User: The target is a STAS/SEC14 domain-containing protein from Vibrio.

Target sequence: MITHGITIGLERTDNEVFVSIKAIGKLTHDDYKRLVPMLDSVLEKVEDPKVRVLFDATDFQGWELRAAWDDLKIGISHGSVFDKVALLGSHKWQDVAAKVSNWFMNGEVRSFHEQDEALKWLLS

Starting nanobody, numbered sequentially along the chain: QLQLVESGGGLVQAGGSMRLSCAASRNIIVFLVGWHRQAPGKQRELVAKILGTRISYADSVKGRFTISRDNTKNTVYLQMNSLKVEDTAVYYCAANPFLGETVYWGQGTQVTVSS

Structure prediction before any mutation:
């Protein structure tokens, strides 16, 4: 079990790509440097421009070097377009929601407290 | 924790129809649900799957089988038409939470197609 970091999962249906990103513990500068390359690697062979994301912050505990995370932008160099981004987390949402919304420039971003509601929205 | 119970199998003549049901113990709206089958001496194979409004079929059953679900009954169906002897197998329902790794399996229901 990792104590901090980011894990990324992928689920693919016909013409859609669903990505789960889980933030665990206090995210370090090294976690920051790995996020974009990890996403690019996962999406490398996707030709469909529409991507939907679950950003799971339920085990998230904060940011190391917070200012660096403010500047993160996630663009897709492979022609993919973020369609929906679901933010899943607890009471400390405003900072995370604002930051994640800036990361995914093209997508509609919504916040959720319950996993099933986030997933239902991503599937709609 | 999710329990799946298949029903609807039995004996049917070639060319006939049969509907299988997979009843889930809880809401499955956010689950990827699939029907698999295993004929004697063969590997288990995916037949059809459904996730939200997204449906896919194995090439061997396209046009003959239809997967559907009724979320008010927590049930997924497999309507099998134009059945062939080659469709004889134990049919299993499987489900995993969307973006999750745990796969839950039902006990299976036997489908036998006689010539």
């Amino acid at each position: 079990m990792i104590t901090h970091g980011i894990t990324i999962g992928l689920e693919r249906t016909d013409n859609e790509v669903f990505v789960s990103i889980k933030a665990i513990g206090k995210l370090t500068h090294d976690d920051y440097k790995r996020l974009v390359p990890m996403l690019d690697s996962v999406l490398e062979k996707v030709e469909d421009p529409k991507v939907r994301v679950l950003f799971d912050a339920t085990d998230f505990q904060g940011w190391e070097l917070r200012a660096a995370w403010d500047d993160l932008k996630i663009g897709i160099s492979h022609g993919s377009v973020f369609d929906k981004v679901a933010l899943l987390g607890s009471h400390k949402w405003q900072d995370v929601a604002a930051k994640v919304s800036n990361w995914f420039m093209n997508g509609e971003v919504r916040s959720f407290h319950e996993q099933d509601e986030a997933l239902k929205w991503l599937l709609s | 924790q999710l329990q799946l119970v298949e029903s609807g199998g039995g004996l049917v003549q070639a060319g006939g129809s049969m509907r299988l049901s997979c009843a889930a113990s809880r809401n499955i709206i956010v689950f990827l649900v699939g029907w698999h089958r295993q004929a004697p001496g063969k590997q288990r194979e995916l037949v059809a799957k459904i996730l939200g409004t997204r449906i896919s079929y194995a090439d061997s059953v396209k046009g003959r089988f239809t997967i559907s679900r009724d979320n008010t009954k927590n049930t997924v169906y497999l309507q099998m038409n134009s059945l062939k002897v080659e469709d004889t197998a134990v049919y299993y329902c499987a489900a995993n939470p969307f973006l999750g790794e745990t796969v839950y399996w039902g006990q299976g229901t036997q489908v036998t197609v006689s010539s």

All structures and binding effects here are computed predictions, not measurements.

For the first trial, which way does L51Y shift affinity?

Advisor: Sharply downward, by prediction. L51 in the binder's CDR2 rests against target L123, and with tyrosine there, no reliable binding arrangement emerges. The larger ring may not fit the space.

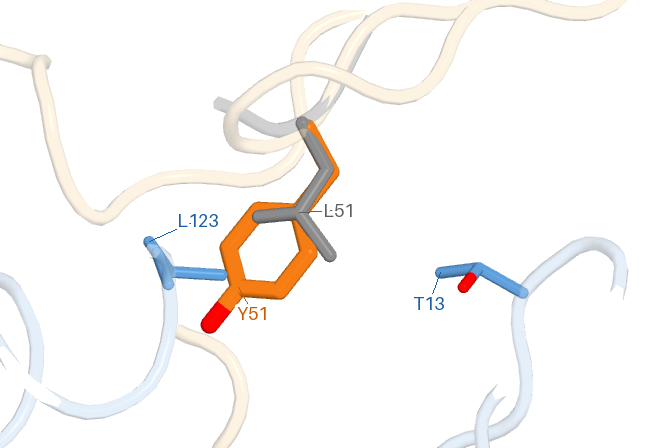
L51Y overlaid on the parent's pose near target T13 and L123, with the old side chain gray, the new one orange and target residues blue. These views use one predicted model apiece and draw its polar contacts as dashes; only those that persist from model to model count as bonds in the text.

User: What's the binding outcome of R54N?

Advisor: A large predicted reduction. Binder R54, also in CDR2, touches target T13, E16 and L123, forming a salt bridge with E16 and a hydrogen bond to the L123 backbone, despite lying near target R52. The variant cannot be placed reliably, so which loss matters is unclear.

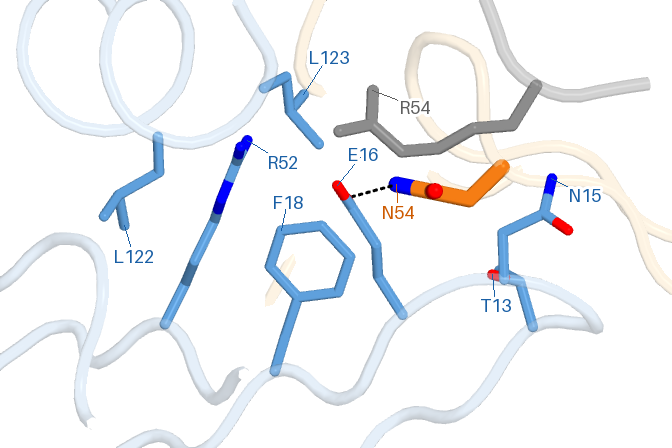
R54N beside target T13, E16, R52 and L123.

User: Does S56I/F98L reduce affinity?

Advisor: No, predicted affinity seems steady, and the parent sequence stays. In CDR2, S56 grazes target D14, while isoleucine finds no lasting partner. In CDR3, leucine at 98 meets target E11, F18, L119 and L123 just as phenylalanine does. Binder V30 gains contact with target L123, and binder L99 with target V19, without evident benefit.

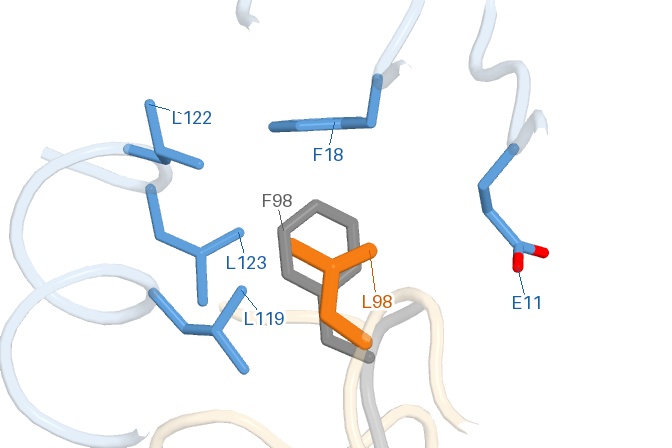
F98L among target E11, F18, L119 and L123.

User: Would P97K be worth keeping?

Advisor: Yes, predicted binding improves, and it joins the parent sequence. P97 in CDR3 has no stable contact, whereas lysine hydrogen-bonds to target Q115, forms a salt bridge with D116 and lies against L119. It plausibly suits this target helix by offering a charged tip to the polar residues and a hydrocarbon stem to the leucine.

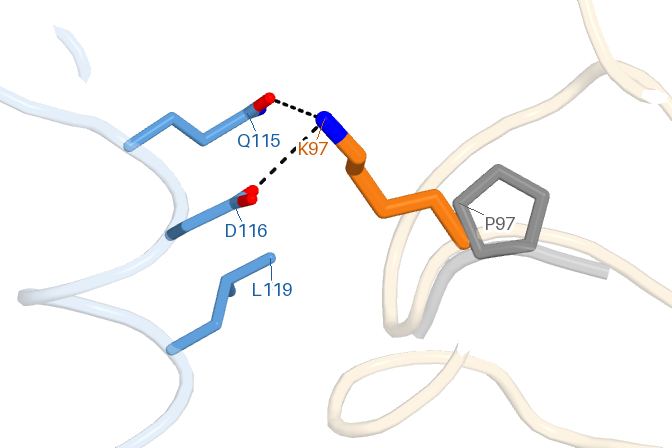
P97K beside target Q115, D116 and L119.

User: With K97 in place, should I expect R54N to boost binding?

Advisor: No, expect a decline. Asparagine keeps contact with target T13 but loses the E16 salt bridge and both interactions with L123. It may be too short to make useful replacements.

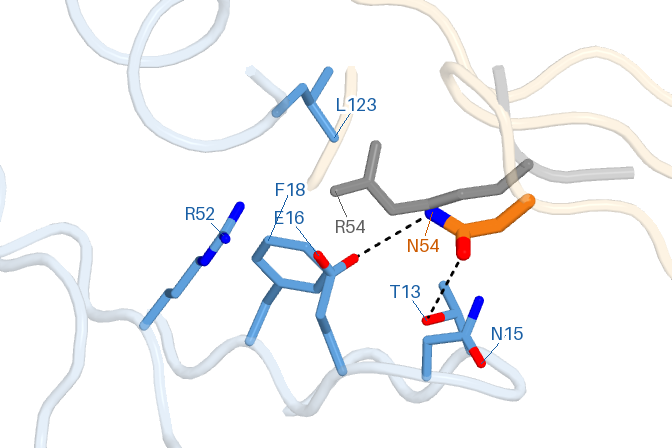
R54N near target T13, E16 and L123.

User: Would R54Y bind more weakly than the parent sequence, or more strongly?

Advisor: More weakly, the prediction suggests. Tyrosine leans on target T13 and D14, giving up arginine's links to E16 and L123. Its ring apparently offers too little in exchange, and it forms no hydrogen bond.

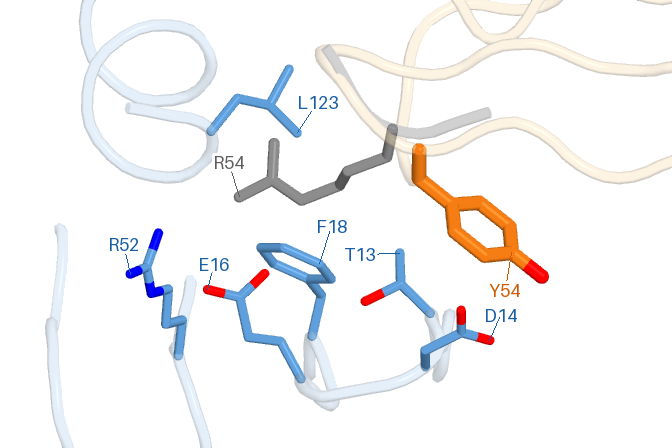
R54Y near target T13, D14, E16 and L123.

User: In which direction does L32R move affinity?

Advisor: Upward, as modelled, so the change is carried forward. L32 in CDR1 only brushes target E11, while arginine forms a salt bridge with it. Binder L99 also gains a backbone hydrogen bond to that glutamate. Giving the acidic side chain a positive partner probably explains the gain.

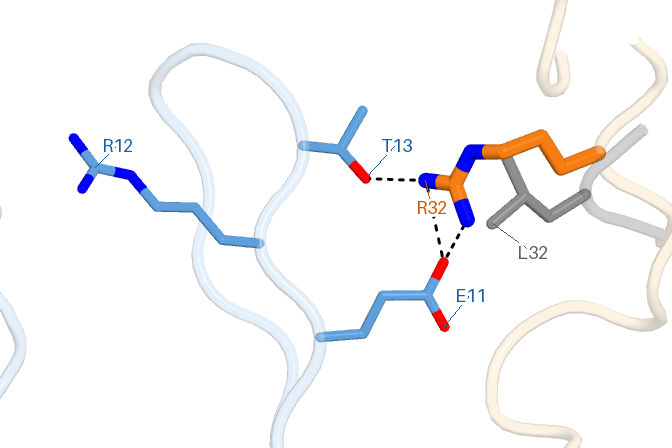
L32R beside target E11, R12 and T13.

User: What does R54E do to binding?

Advisor: It reduces predicted binding. Glutamate hydrogen-bonds to target T13, N15 and the D14 backbone, but loses arginine's E16 salt bridge and L123 contacts. Binder F98 also parts from target L119. The new negative charge sits near target D14 and E16, and repulsion may outweigh the added bonds.

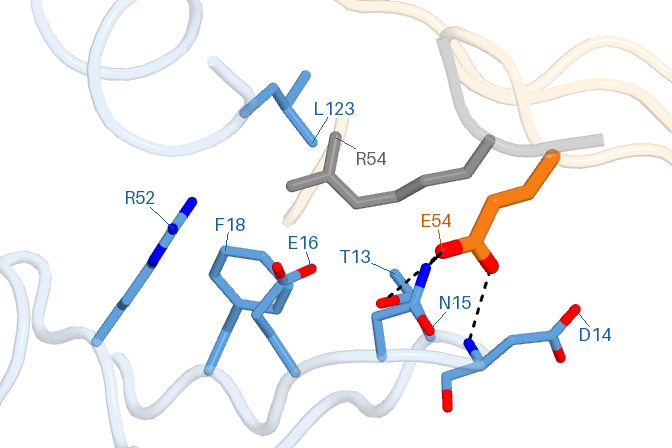
R54E among target T13, D14, N15 and E16.

User: Does R32K lower affinity?

Advisor: No, computed affinity holds about level, and the parent sequence keeps R32. Lysine makes the same salt bridge with target E11, suggesting that either positive side chain can serve.

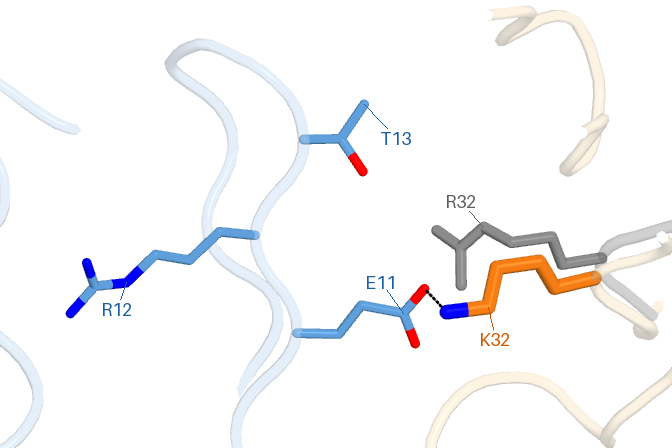
R32K beside target E11, R12 and T13.

User: Is N96R/F98L worth adopting?

Advisor: Yes, modelled binding improves, and both CDR3 changes enter the parent sequence. N96 has no settled partner, whereas arginine forms a salt bridge with target E11. Leucine at 98 gives up contact with target E11 but retains F18, L119 and L123. Binder V30 and L99 also pick up target L123 and V19, respectively. The new charge pair is a plausible cause, but this trial does not separate the changes.

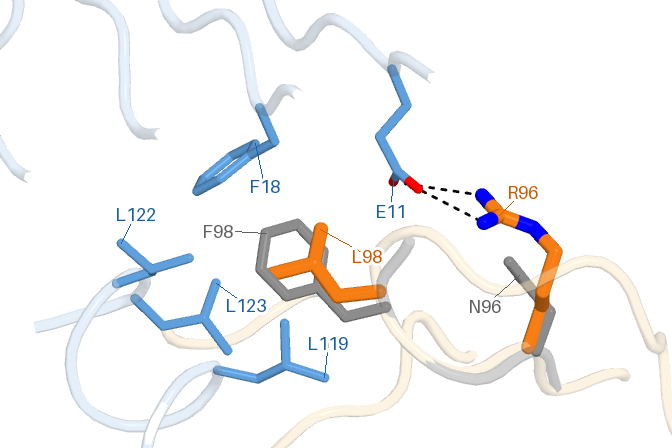
N96R/F98L with target E11, F18, L119 and L123.

User: Should I expect a boost from I29D/R32E?

Advisor: No, expect little difference, so neither CDR1 change is kept. Binder I29 skims target K120 and L123, while aspartate forms a salt bridge with K120. R32E loses the bridge to target E11 and a hydrogen bond to T13, and puts a negative charge near E11. The effects may cancel, or binder R96 may make R32 less necessary.

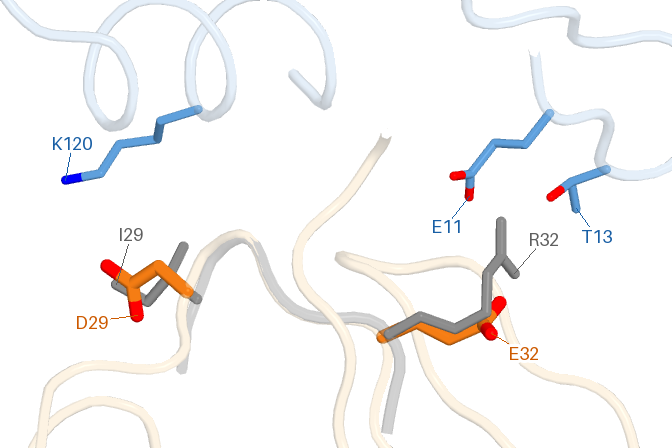
I29D/R32E with target E11, T13 and K120.

User: Would R54Q/R96T be weaker or stronger than the parent sequence?

Advisor: Weaker, by prediction. Glutamine trades arginine's salt bridge to target E16 and its L123 contacts for hydrogen bonds along target T13 to E16. Threonine at 96 loses the bridge to target E11, and binder R32 loses its bond to target T13. From this trial alone, either change could be responsible.

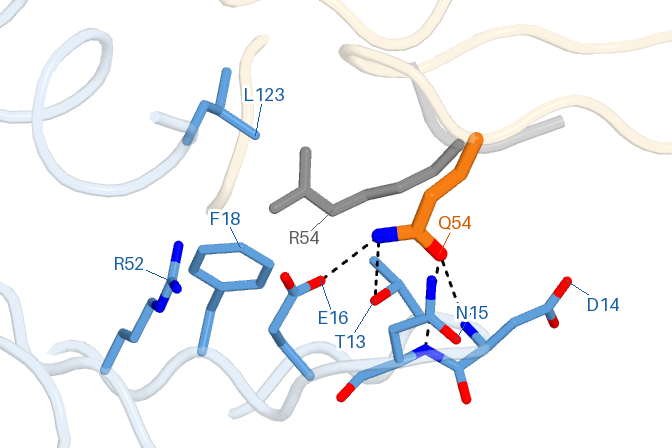
R54Q among target T13, D14, N15 and E16.

User: Which way does L51W/L99S shift affinity?

Advisor: Steeply downward, as computed. In the parent sequence, L51 touches target L123, while L99 in CDR3 nestles against target strand residues F18, V19, S20 and L54. The variant has no dependable bound structure. Tryptophan may crowd its site and serine may leave a largely hydrophobic patch uncovered, but their effects cannot be separated.

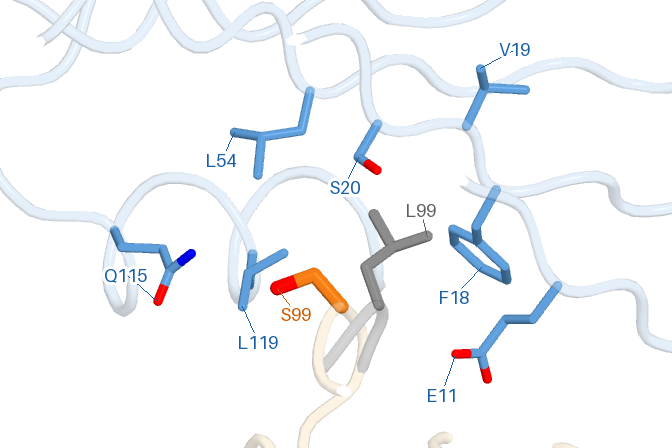
L99S overlaid on the parent's pose near target F18, V19, S20 and L54.

User: What's the outcome of R54A/L99P?

Advisor: A reduction in predicted binding. Alanine touches target T13 and E16 without arginine's polar bonds. Proline, which has no backbone NH, loses the hydrogen bond to target E11 and shifts to G9 and L10, keeping F18. Elsewhere, binder K49 engages target E11, R12 and T13, while binder R26, V30 and R32 lose links to target D116, L123 and T13, respectively. The interface seems to rearrange, and neither change can be singled out.

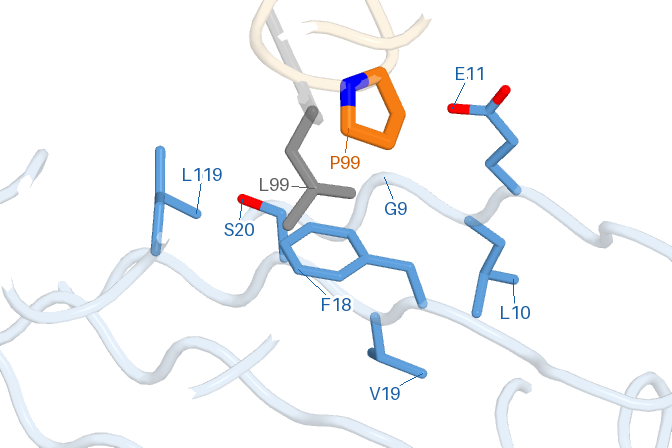
L99P near target G9, L10, E11 and F18.

User: Does R54Q alone reduce affinity?

Advisor: No, predicted affinity seems steady, and the parent sequence stays. Glutamine lacks arginine's links to target E16 and L123, and binder R32 loses its bond to target T13. However, glutamine touches target T13 and hydrogen-bonds to the D14 backbone, perhaps compensating without glutamate's repulsion. The E16 salt bridge thus appears dispensable here, which points to R96T as the cost in R54Q/R96T.

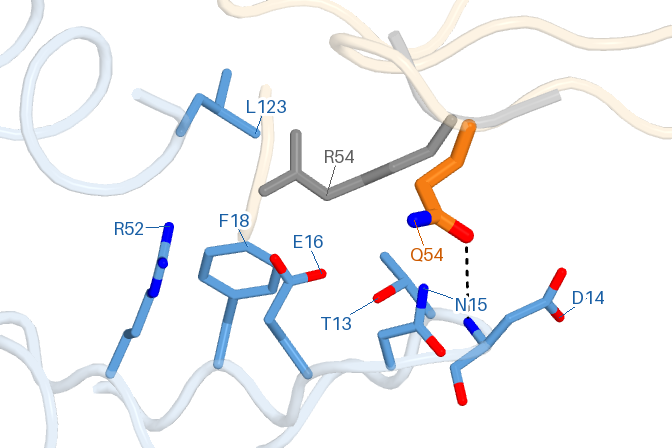
R54Q beside target T13, D14, E16 and L123.

User: Would L99V be worth keeping?

Advisor: No, predicted binding falls greatly. Valine retains only target S20, losing F18, V19, L54 and the backbone bond to E11. Binder R32 also loses its bond to target T13. Although hydrophobic, valine is shorter and branches nearer the backbone, so it probably cannot fill the site as leucine does.

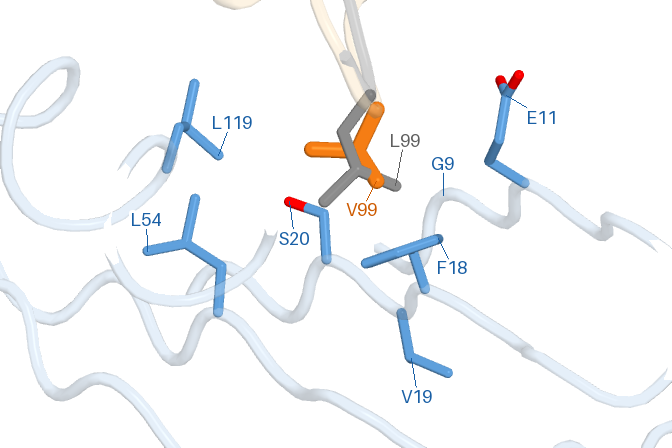
L99V near target E11, F18, V19, S20 and L54.

User: Which design comes out best, and what does this target want from a binder?

Advisor: The best is L32R/N96R/P97K/F98L, predicted to bind far better than the start.

Its sequence: QLQLVESGGGLVQAGGSMRLSCAASRNIIVFRVGWHRQAPGKQRELVAKILGTRISYADSVKGRFTISRDNTKNTVYLQMNSLKVEDTAVYYCAARKLLGETVYWGQGTQVTVSS

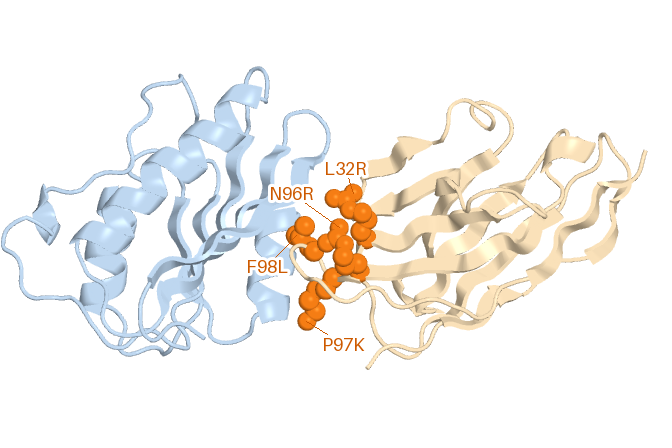
The final complex, with the target pale blue, the binder pale orange and side chains that differ from the start as orange spheres.

The predictions favor a hydrophobic center of well-fitted side chains. Binder L99 covers the target strands around F18, leucine or phenylalanine at 98 spans target F18, L119 and L123, and binder V30 and L51 rest on the target helix.

Around that center, they favor positive charges facing acidic residues: binder R96 and arginine or lysine at 32 toward target E11, and binder K97, alongside R26, toward target D116. At binder position 54 they favor arginine, with glutamine about equal.

They disfavor asparagine, tyrosine or glutamate at binder position 54, a bulky ring at 51, and shortening L99, even to valine.